Q: The target is serine-threonine kinase receptor-associated protein: ARLTIDLIAGHSSAIKKSLWCNDDSQILSAAEDKTVRLWDSRSMEEVKTLTFDTSVSSMEYLADGETLVITYGKTIAFYNALSLDLIKTVEAPAPINSASLHPEKDFFVAGGDDFKLYKFDYSTKEELESYKGHFGPVHCVRFSPDGELYASGSEDGTLRLWQTAVGKTYGLWKCVLPEDLGTENSEQLYSSTPEIKA

The starting nanobody, numbered sequentially along its chain, is: QVQLVESGGGLVQAGGSLRLSCAASGFTVSVSAMGWYRQAPGKQRELVAAILDDGELLYADFVKGRFTISRGNAKNTVYLQMNSLSVEDTAVYYCATYFRASPSEKPRFYWGQGTQVTVSS

Predicted structure:
Amino acid sequence: ARLTIDLIAGHSSAIKKSLWCNDDSQILSAAEDKTVRLWDSRSMEEVKTLTFDTSVSSMEYLADGETLVITYGKTIAFYNALSLDLIKTVEAPAPINSASLHPEKDFFVAGGDDFKLYKFDYSTKEELESYKGHFGPVHCVRFSPDGELYASGSEDGTLRLWQTAVGKTYGLWKCVLPEDLGTENSEQLYSSTPEIKA
Amino acid sequence: QVQLVESGGGLVQAGGSLRLSCAASGFTVSVSAMGWYRQAPGKQRELVAAILDDGELLYADFVKGRFTISRGNAKNTVYLQMNSLSVEDTAVYYCATYFRASPSEKPRFYWGQGTQVTVSS
């Protein structure tokens, strides 16, 4: 048996992503109709619609409830989470499948079809670094809730953990792996991974 | 047409070594990302090692310094040197590349047929 609430004036194509927002009073959905829509969670009435020139690849609602991160094509877009007004956009060198804004809003990370992870300054929009750490497109990136780590997942079948702090572990954007067999490298490029916070 | 053909597998005693080869055609190995995966019975296929188009190397944690991936550019071939083998390394080993075969297609993984590695105690 099932109980459903049908949306008469909903998305016109497949819905690919959804998330709860605004203290669980609202729902965001993204679909192949190139829109992101905001719904009231009790009435299921559409509150607002954002329209894009291509399908959205990812959405992140920051825990503080202030910022929504949307990626589509090569664009990483940042919105006020309450009003859905556009704050800024950043263009990446290649199509982006996922991005995540650091909880302190000083920089963000992104990954996509060129196997790379990018780090951008949030204020200036400048690319600070890029790094190839995967053997295939990066499909997801997310900061841990405390911002100390971020994870990346790829079509290569791996999940990698990265330390957020610049210069903390042998240089920028170095992969932080679970306990390794001790690398042949005296620089200790690998280290034990801290516990992943949910 | 992209093709990958693995060879060099076989039976080896624990502690021994094997060198796997992956001969490629339809693209140039020296400028392509190449990888090795393995699949043990009843388990999912897992990444073992990769060499990226810029030469950067990636290894799974379980490799523990025992394996080395390399290219043989003159032979359009990628290798996996496997040392200090244990029973847990028993698996079918597959060569892979992520490649766009034509402008009208999305890029995807291409796989060889696999080569069996069996490590006896």

A: All structures and outcomes here come from computation, not from experiment.

Q: The first candidate changes the binder's Leu52 to Thr. True or false: it is predicted to bind less tightly than the starting design.

A: True, far less tightly. Leu52, in CDR2, rests against the target's Lys132 and Phe135, whereas the threonine variant has no reliable bound arrangement. A shorter, more polar side chain probably cannot cover the phenyl ring and the lysine's hydrocarbon stem. The starting design remains the incumbent.

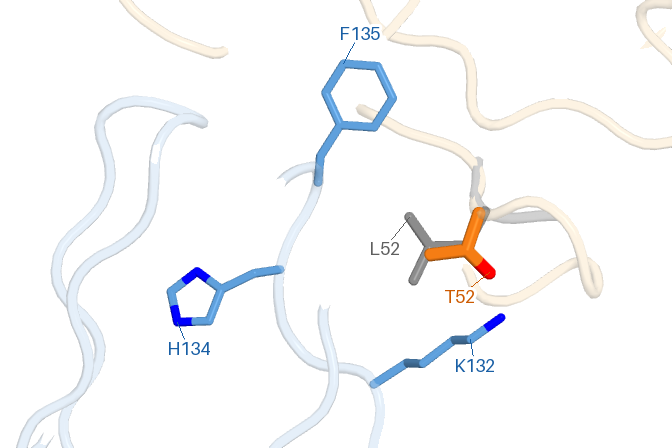
Leu52 to Thr is overlaid on the earlier pose, with the old side chain gray, the new one orange, and target Lys132, His134 and Phe135 blue. Here and below, any dashes link polar atoms that lie close in one sampled model; the discussion ignores those that don't recur across predictions.

Q: Is Met34 to Trp with Ala50 to Gln better, worse or the same for predicted binding?

A: Much worse. In the incumbent, Met34 of CDR1 only grazes target Phe135, while Ala50 of CDR2 sits against it. Both replacements are larger, and the candidate cannot be placed with confidence. Crowding is plausible, but neither mutation can be blamed individually.

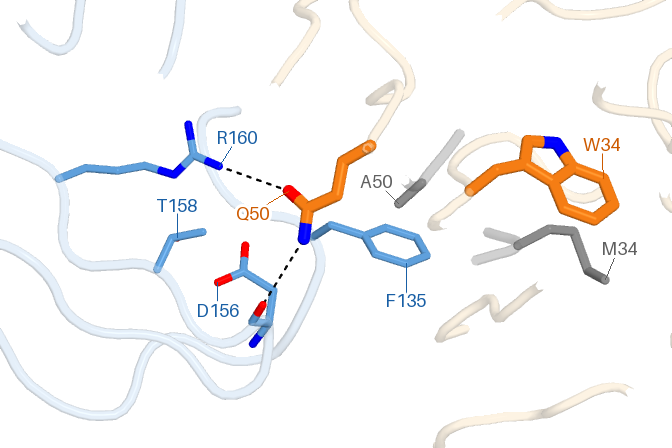
Met34 to Trp and Ala50 to Gln are shown with target Phe135, Asp156, Thr158 and Arg160.

Q: With Glu56 to Asp and Leu58 to Ile, does the binder hold on more tightly?

A: Seemingly not; its predicted grip stays similar. Both positions are in CDR2. Glu56 hardly meets target Lys132, whereas Asp56 lies against it and forms a salt bridge. Ile58 keeps the leucine's contacts with target Gly133 and His134 and adds Phe135. However, the binder shifts and its Asp53 loses a salt bridge to Lys132, so one charge pair may simply replace another. The incumbent stays.

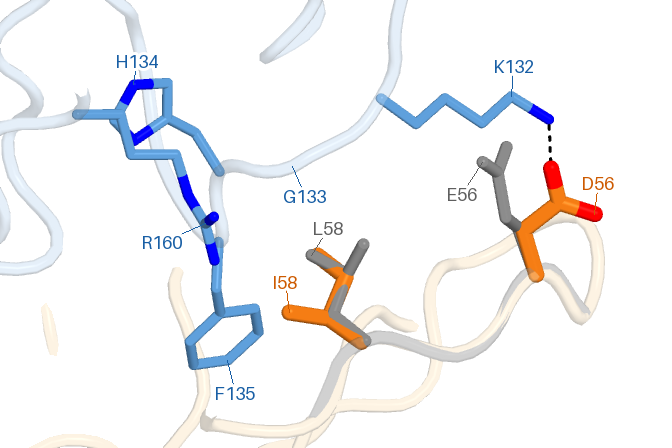
Glu56 to Asp and Leu58 to Ile appear in the new pose with target Lys132, Gly133, His134 and Phe135.

Q: True or false: Arg108 to Gly weakens predicted binding.

A: False; it is roughly equal. Neither residue at this CDR3 position makes a lasting contact with the target, which may be why losing a long, charged side chain matters little. The binder moves and its Leu58 reaches target Phe135, but the mutation is not carried forward.

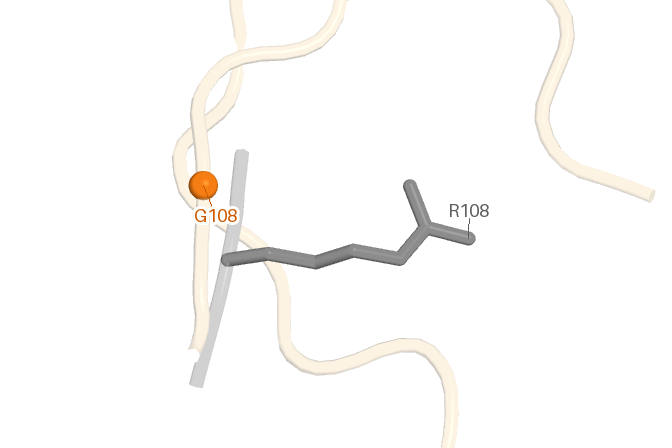
Arg108 to Gly is shown with no target residue near enough to draw.

Q: How does Ala33 to Asp with Phe99 to Met compare: better, worse or the same?

A: Better in predicted binding, so this candidate becomes the incumbent. Ala33, in CDR1, touches target Phe135. In an adjusted pose, Asp33 keeps that contact, reaches target Phe115 and forms a salt bridge with Lys132. Position 99, in CDR3, has no stable target contact before or after. The new charge pair is an attractive explanation, though the two mutations arrive together and their contributions cannot be separated.

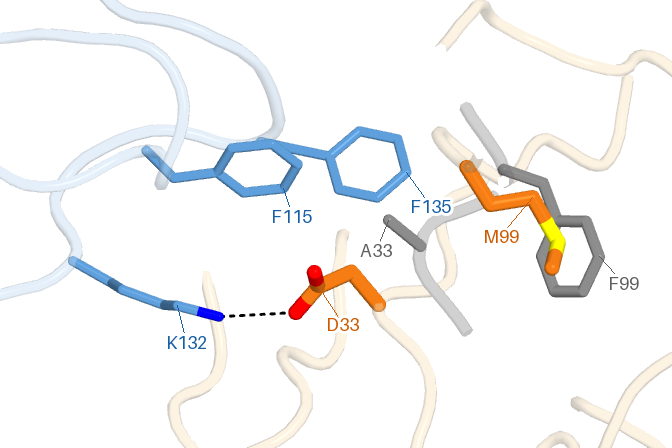
Ala33 to Asp and Phe99 to Met are shown with target Phe115, Lys132 and Phe135.

Q: Does Tyr98 to Ser give this incumbent a tighter hold?

A: Seemingly not; its modelled grip loosens greatly. The CDR3 tyrosine lies against target Phe115 and Pro137, both rings that make good partners for an aromatic side chain. With serine, no dependable complex emerges, presumably because it is too small to cover that patch.

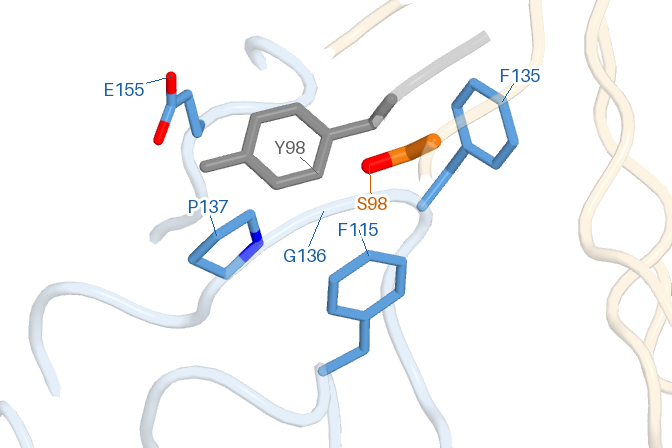
Tyr98 to Ser is shown with target Phe115, Phe135, Gly136, Pro137 and Glu155.

Q: True or false: Gly35 to Leu is expected to bind less tightly than the incumbent.

A: True, by a wide margin. Gly35, in CDR1, just brushes target Phe135, and the leucine variant has no convincing placement. Glycine lacks a side chain, so its value may be the room it leaves for the target's ring.

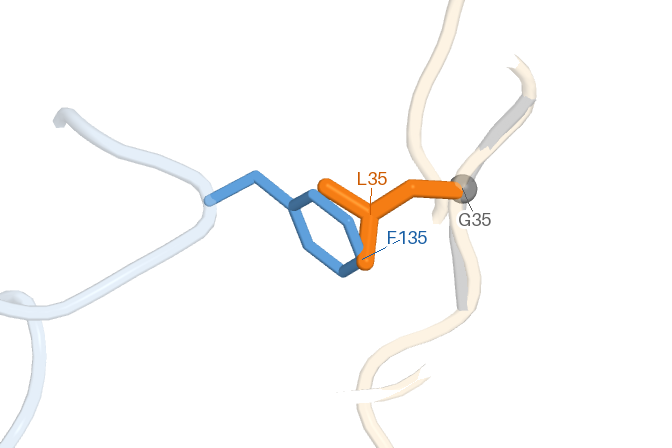
Gly35 to Leu is overlaid on the earlier pose beside target Phe135.

Q: Is Leu52 to Asp better, worse or the same?

A: Far worse for predicted binding. Leucine's contacts with target Lys132 and Phe135 give way to an uncertain pose. Although aspartate could in principle pair with the lysine, this spot seems to need a nonpolar surface, and burying a charge against a phenyl ring is generally costly.

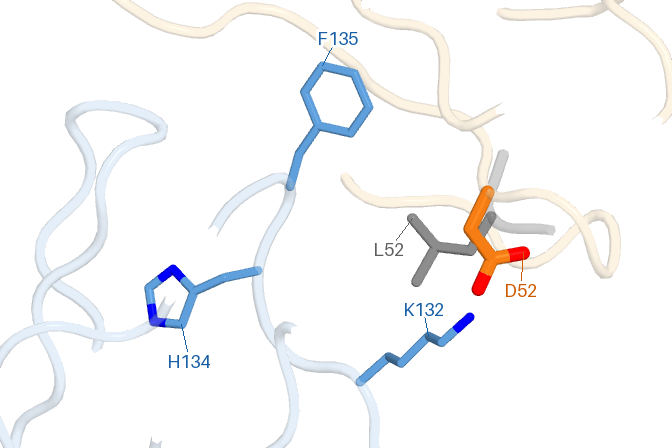
Leu52 to Asp is shown with target Lys132, His134 and Phe135.

Q: Does the Leu52 to Phe candidate hold on more tightly?

A: Seemingly not; its computed grip is much looser. Phenylalanine is hydrophobic like leucine, yet no trustworthy fit against target Lys132 and Phe135 results. Size and shape apparently count too, and a broad, rigid ring may not fit where leucine does.

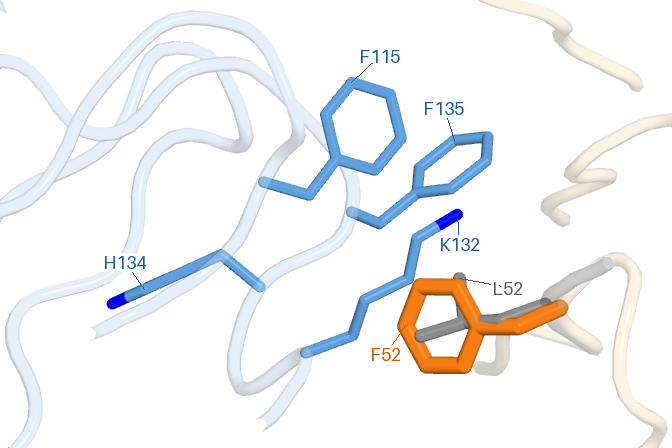
Leu52 to Phe is overlaid on the earlier pose with target Phe115, Lys132, His134 and Phe135.

Q: True or false: combining Gly35 to Leu with Glu56 to Met lowers predicted affinity.

A: True, sharply. The original residues only skim the target, Gly35 at Phe135 and Glu56 at Lys132, and the candidate's position on the target is unresolved. Leu35 alone already causes a large loss, so this says little about methionine at 56.

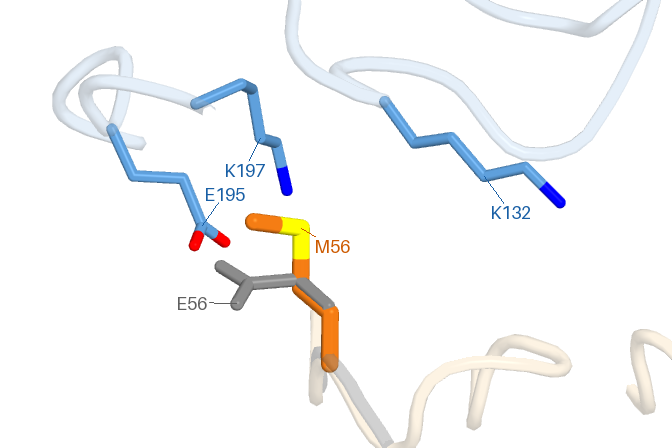
Glu56 to Met is overlaid on the earlier pose with target Lys132, Glu195 and Lys197.

Q: Is Glu56 to Thr better, worse or the same?

A: Better, by prediction, and it joins Asp33 and Met99 in the incumbent. Threonine is shorter than glutamate and uncharged, but both make only glancing contact with target Lys132. The binder settles differently, and the contacts do not explain the gain.

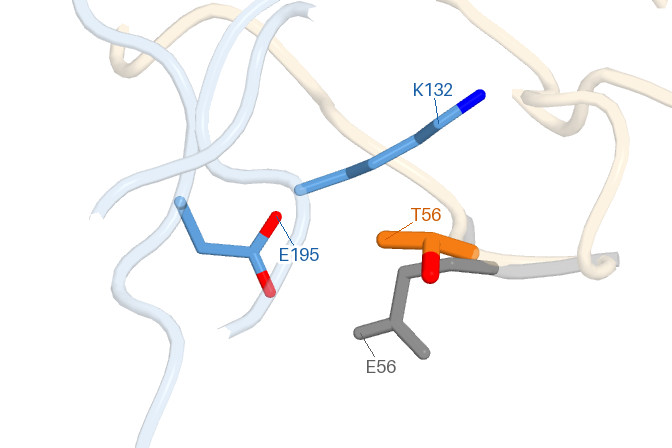
Glu56 to Thr is shown with target Lys132 and Glu195.

Q: Does Ala96 to Phe tighten the hold?

A: Seemingly not; the predicted hold is far weaker. Ala96, in CDR3, sits at the very edge of contact with target Phe135. With phenylalanine there, no clear binding geometry appears. The added ring probably competes for the space that the target's own ring occupies.

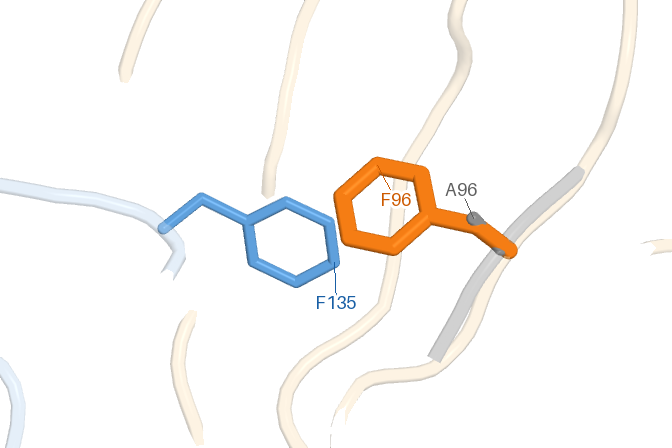
Ala96 to Phe is overlaid on the earlier pose beside target Phe135.

Q: True or false: with Thr56 now in place, Gly35 to Leu is predicted to bind less tightly than the incumbent.

A: True, and again the loss is large. Glycine's light touch on target Phe135 gives way to a complex that cannot be modelled reliably. Thr56 does not appear to relieve the suspected crowding.

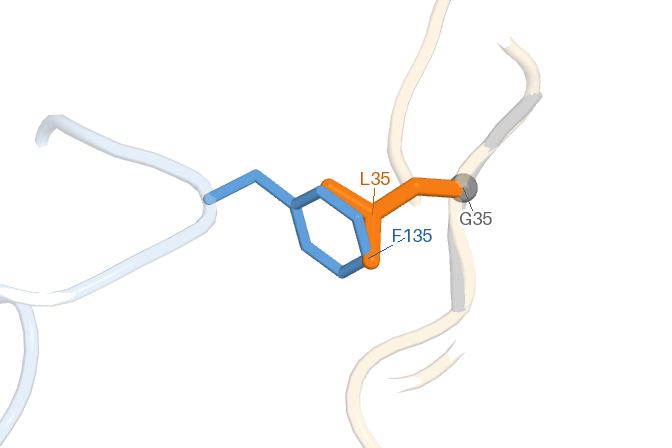
Gly35 to Leu is laid onto the earlier pose with target Phe135.

Q: Is Asp33 to Leu better, worse or the same?

A: Much worse in modelled binding. Asp33 touches target Phe115 and Phe135 while pairing with Lys132; the leucine variant finds no well-defined seat. Leucine might suit the aromatic neighbors, but it is bulkier and cannot form the salt bridge. This supports a role for Asp33 in the earlier gain, without separating charge from fit.

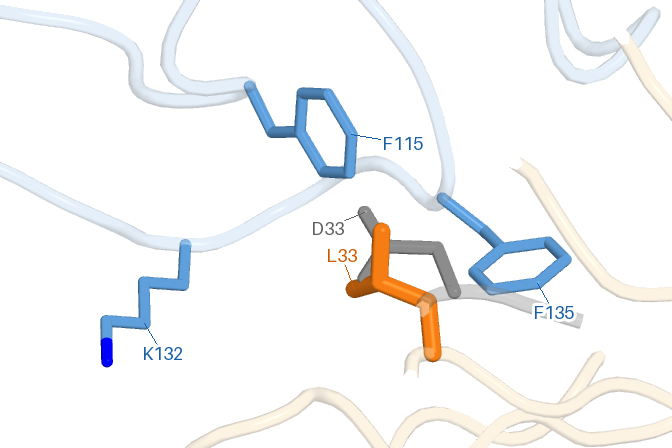
Asp33 to Leu is shown with target Phe115, Lys132 and Phe135.

Q: Does the Phe109 to Thr candidate grip more tightly?

A: Seemingly not; its predicted grip loosens. Phe109, in CDR3, leans on target Phe135 and Glu155, while threonine keeps no consistent contact, probably for lack of reach. The binder repositions and its Ala96 closes on Phe135, apparently too little to make up for the missing ring.

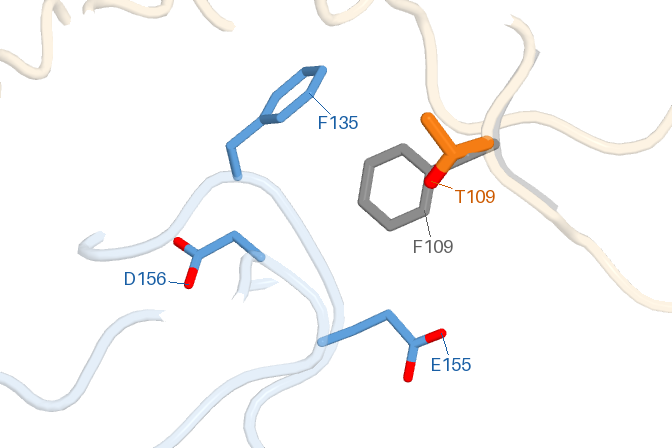
Phe109 to Thr is shown with target Phe135, Glu155 and Asp156.

Q: True or false: Leu52 to Ile with Phe109 to Tyr weakens computed binding.

A: False; it is about equal, and the incumbent stays. In a shifted pose, Ile52 meets target Lys132 and Phe135 as leucine does. Tyr109 keeps the ring contacts with target Phe135 and Glu155 and adds hydrogen bonds to the backbone of Phe135 and Asp156. From this candidate alone, the mutations could both be neutral or could cancel out.

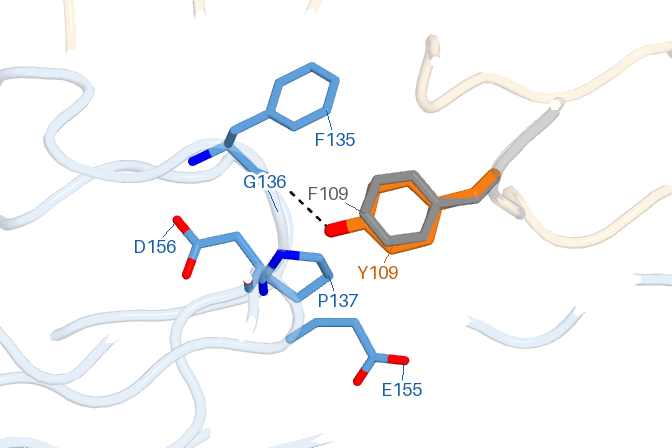
Phe109 to Tyr appears in the new pose with target Phe135, Gly136, Pro137, Glu155 and Asp156.

Q: Is Gly35 to Val better, worse or the same?

A: Far worse for predicted binding. Gly35 lies just within reach of target Phe135, and with valine there the binder has no credible bound position. Valine is smaller than leucine, yet even this short, branched side chain seems to take up room that the target's ring needs.

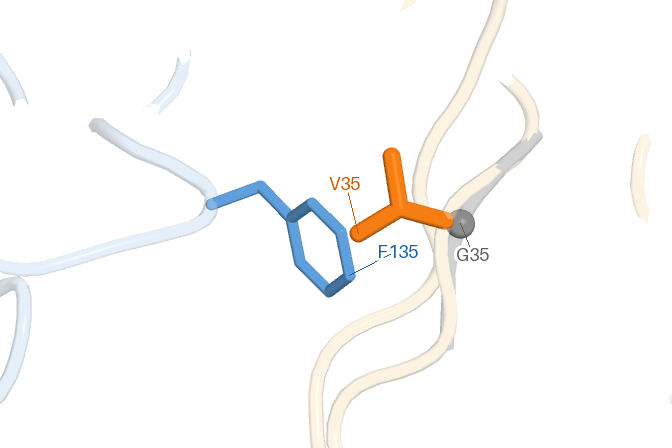
Gly35 to Val is overlaid on the earlier pose beside target Phe135.

Q: With Phe109 to Tyr alone, does the binder hold on more tightly?

A: Seemingly yes; its predicted grip tightens, making it the incumbent. The ring still lies against target Phe135 and Glu155, and the hydrogen bonds to the Phe135 and Asp156 backbone form again. The pose adjusts, bringing binder Ala96 against Phe135. Tyrosine's hydroxyl likely helps by adding polar anchoring without sacrificing the ring. The comparison also suggests that Ile52, which branches closer to the backbone than leucine, offsets this benefit when the two are combined.

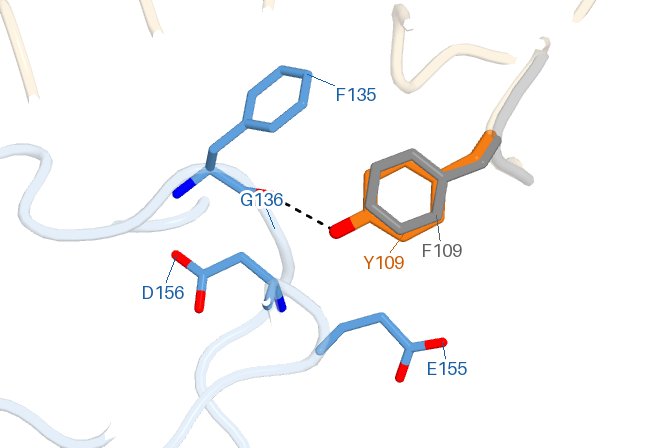
Phe109 to Tyr appears in the new pose with target Phe135, Gly136, Glu155 and Asp156.

Q: Which candidate ranks best overall?

A: The one carrying Ala33 to Asp, Glu56 to Thr, Phe99 to Met and Phe109 to Tyr. It is predicted to bind far better than the starting design, with moderate confidence in the modelled interface. Its sequence is: QVQLVESGGGLVQAGGSLRLSCAASGFTVSVSDMGWYRQAPGKQRELVAAILDDGTLLYADFVKGRFTISRGNAKNTVYLQMNSLSVEDTAVYYCATYMRASPSEKPRYYWGQGTQVTVSS

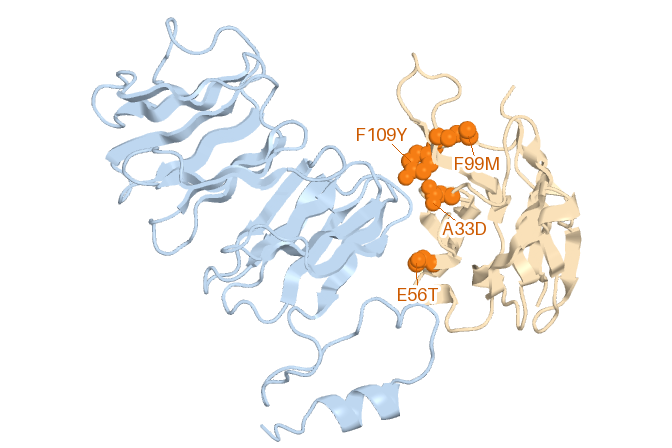
The whole final complex is shown with the target pale blue, the binder pale orange and the side chains that differ from the start as orange spheres.

Q: What does this target want from a binder?

A: The predictions favor a binder that closely surrounds target Phe135, here with Asp33, Tyr37, Leu47, Ala50, Leu52, Leu58, Ala96 and Tyr109. They favor leucine at 52, an aromatic ring at 98 against target Phe115 and Pro137, and tyrosine at 109, which, like the framework's Tyr37, hydrogen bonds to the target's backbone. Aspartates at 33 and 53 pair with target Lys132, and threonine at 56 is preferred to glutamate for no evident reason.

They disfavor added bulk at Gly35 or Ala96, enlarging 34 and 50 together, leucine at 33, a polar or aromatic residue at 52, and small polar replacements for the rings at 98 and 109. The common theme appears to be covering the target's Phe135 while leaving it room to fit.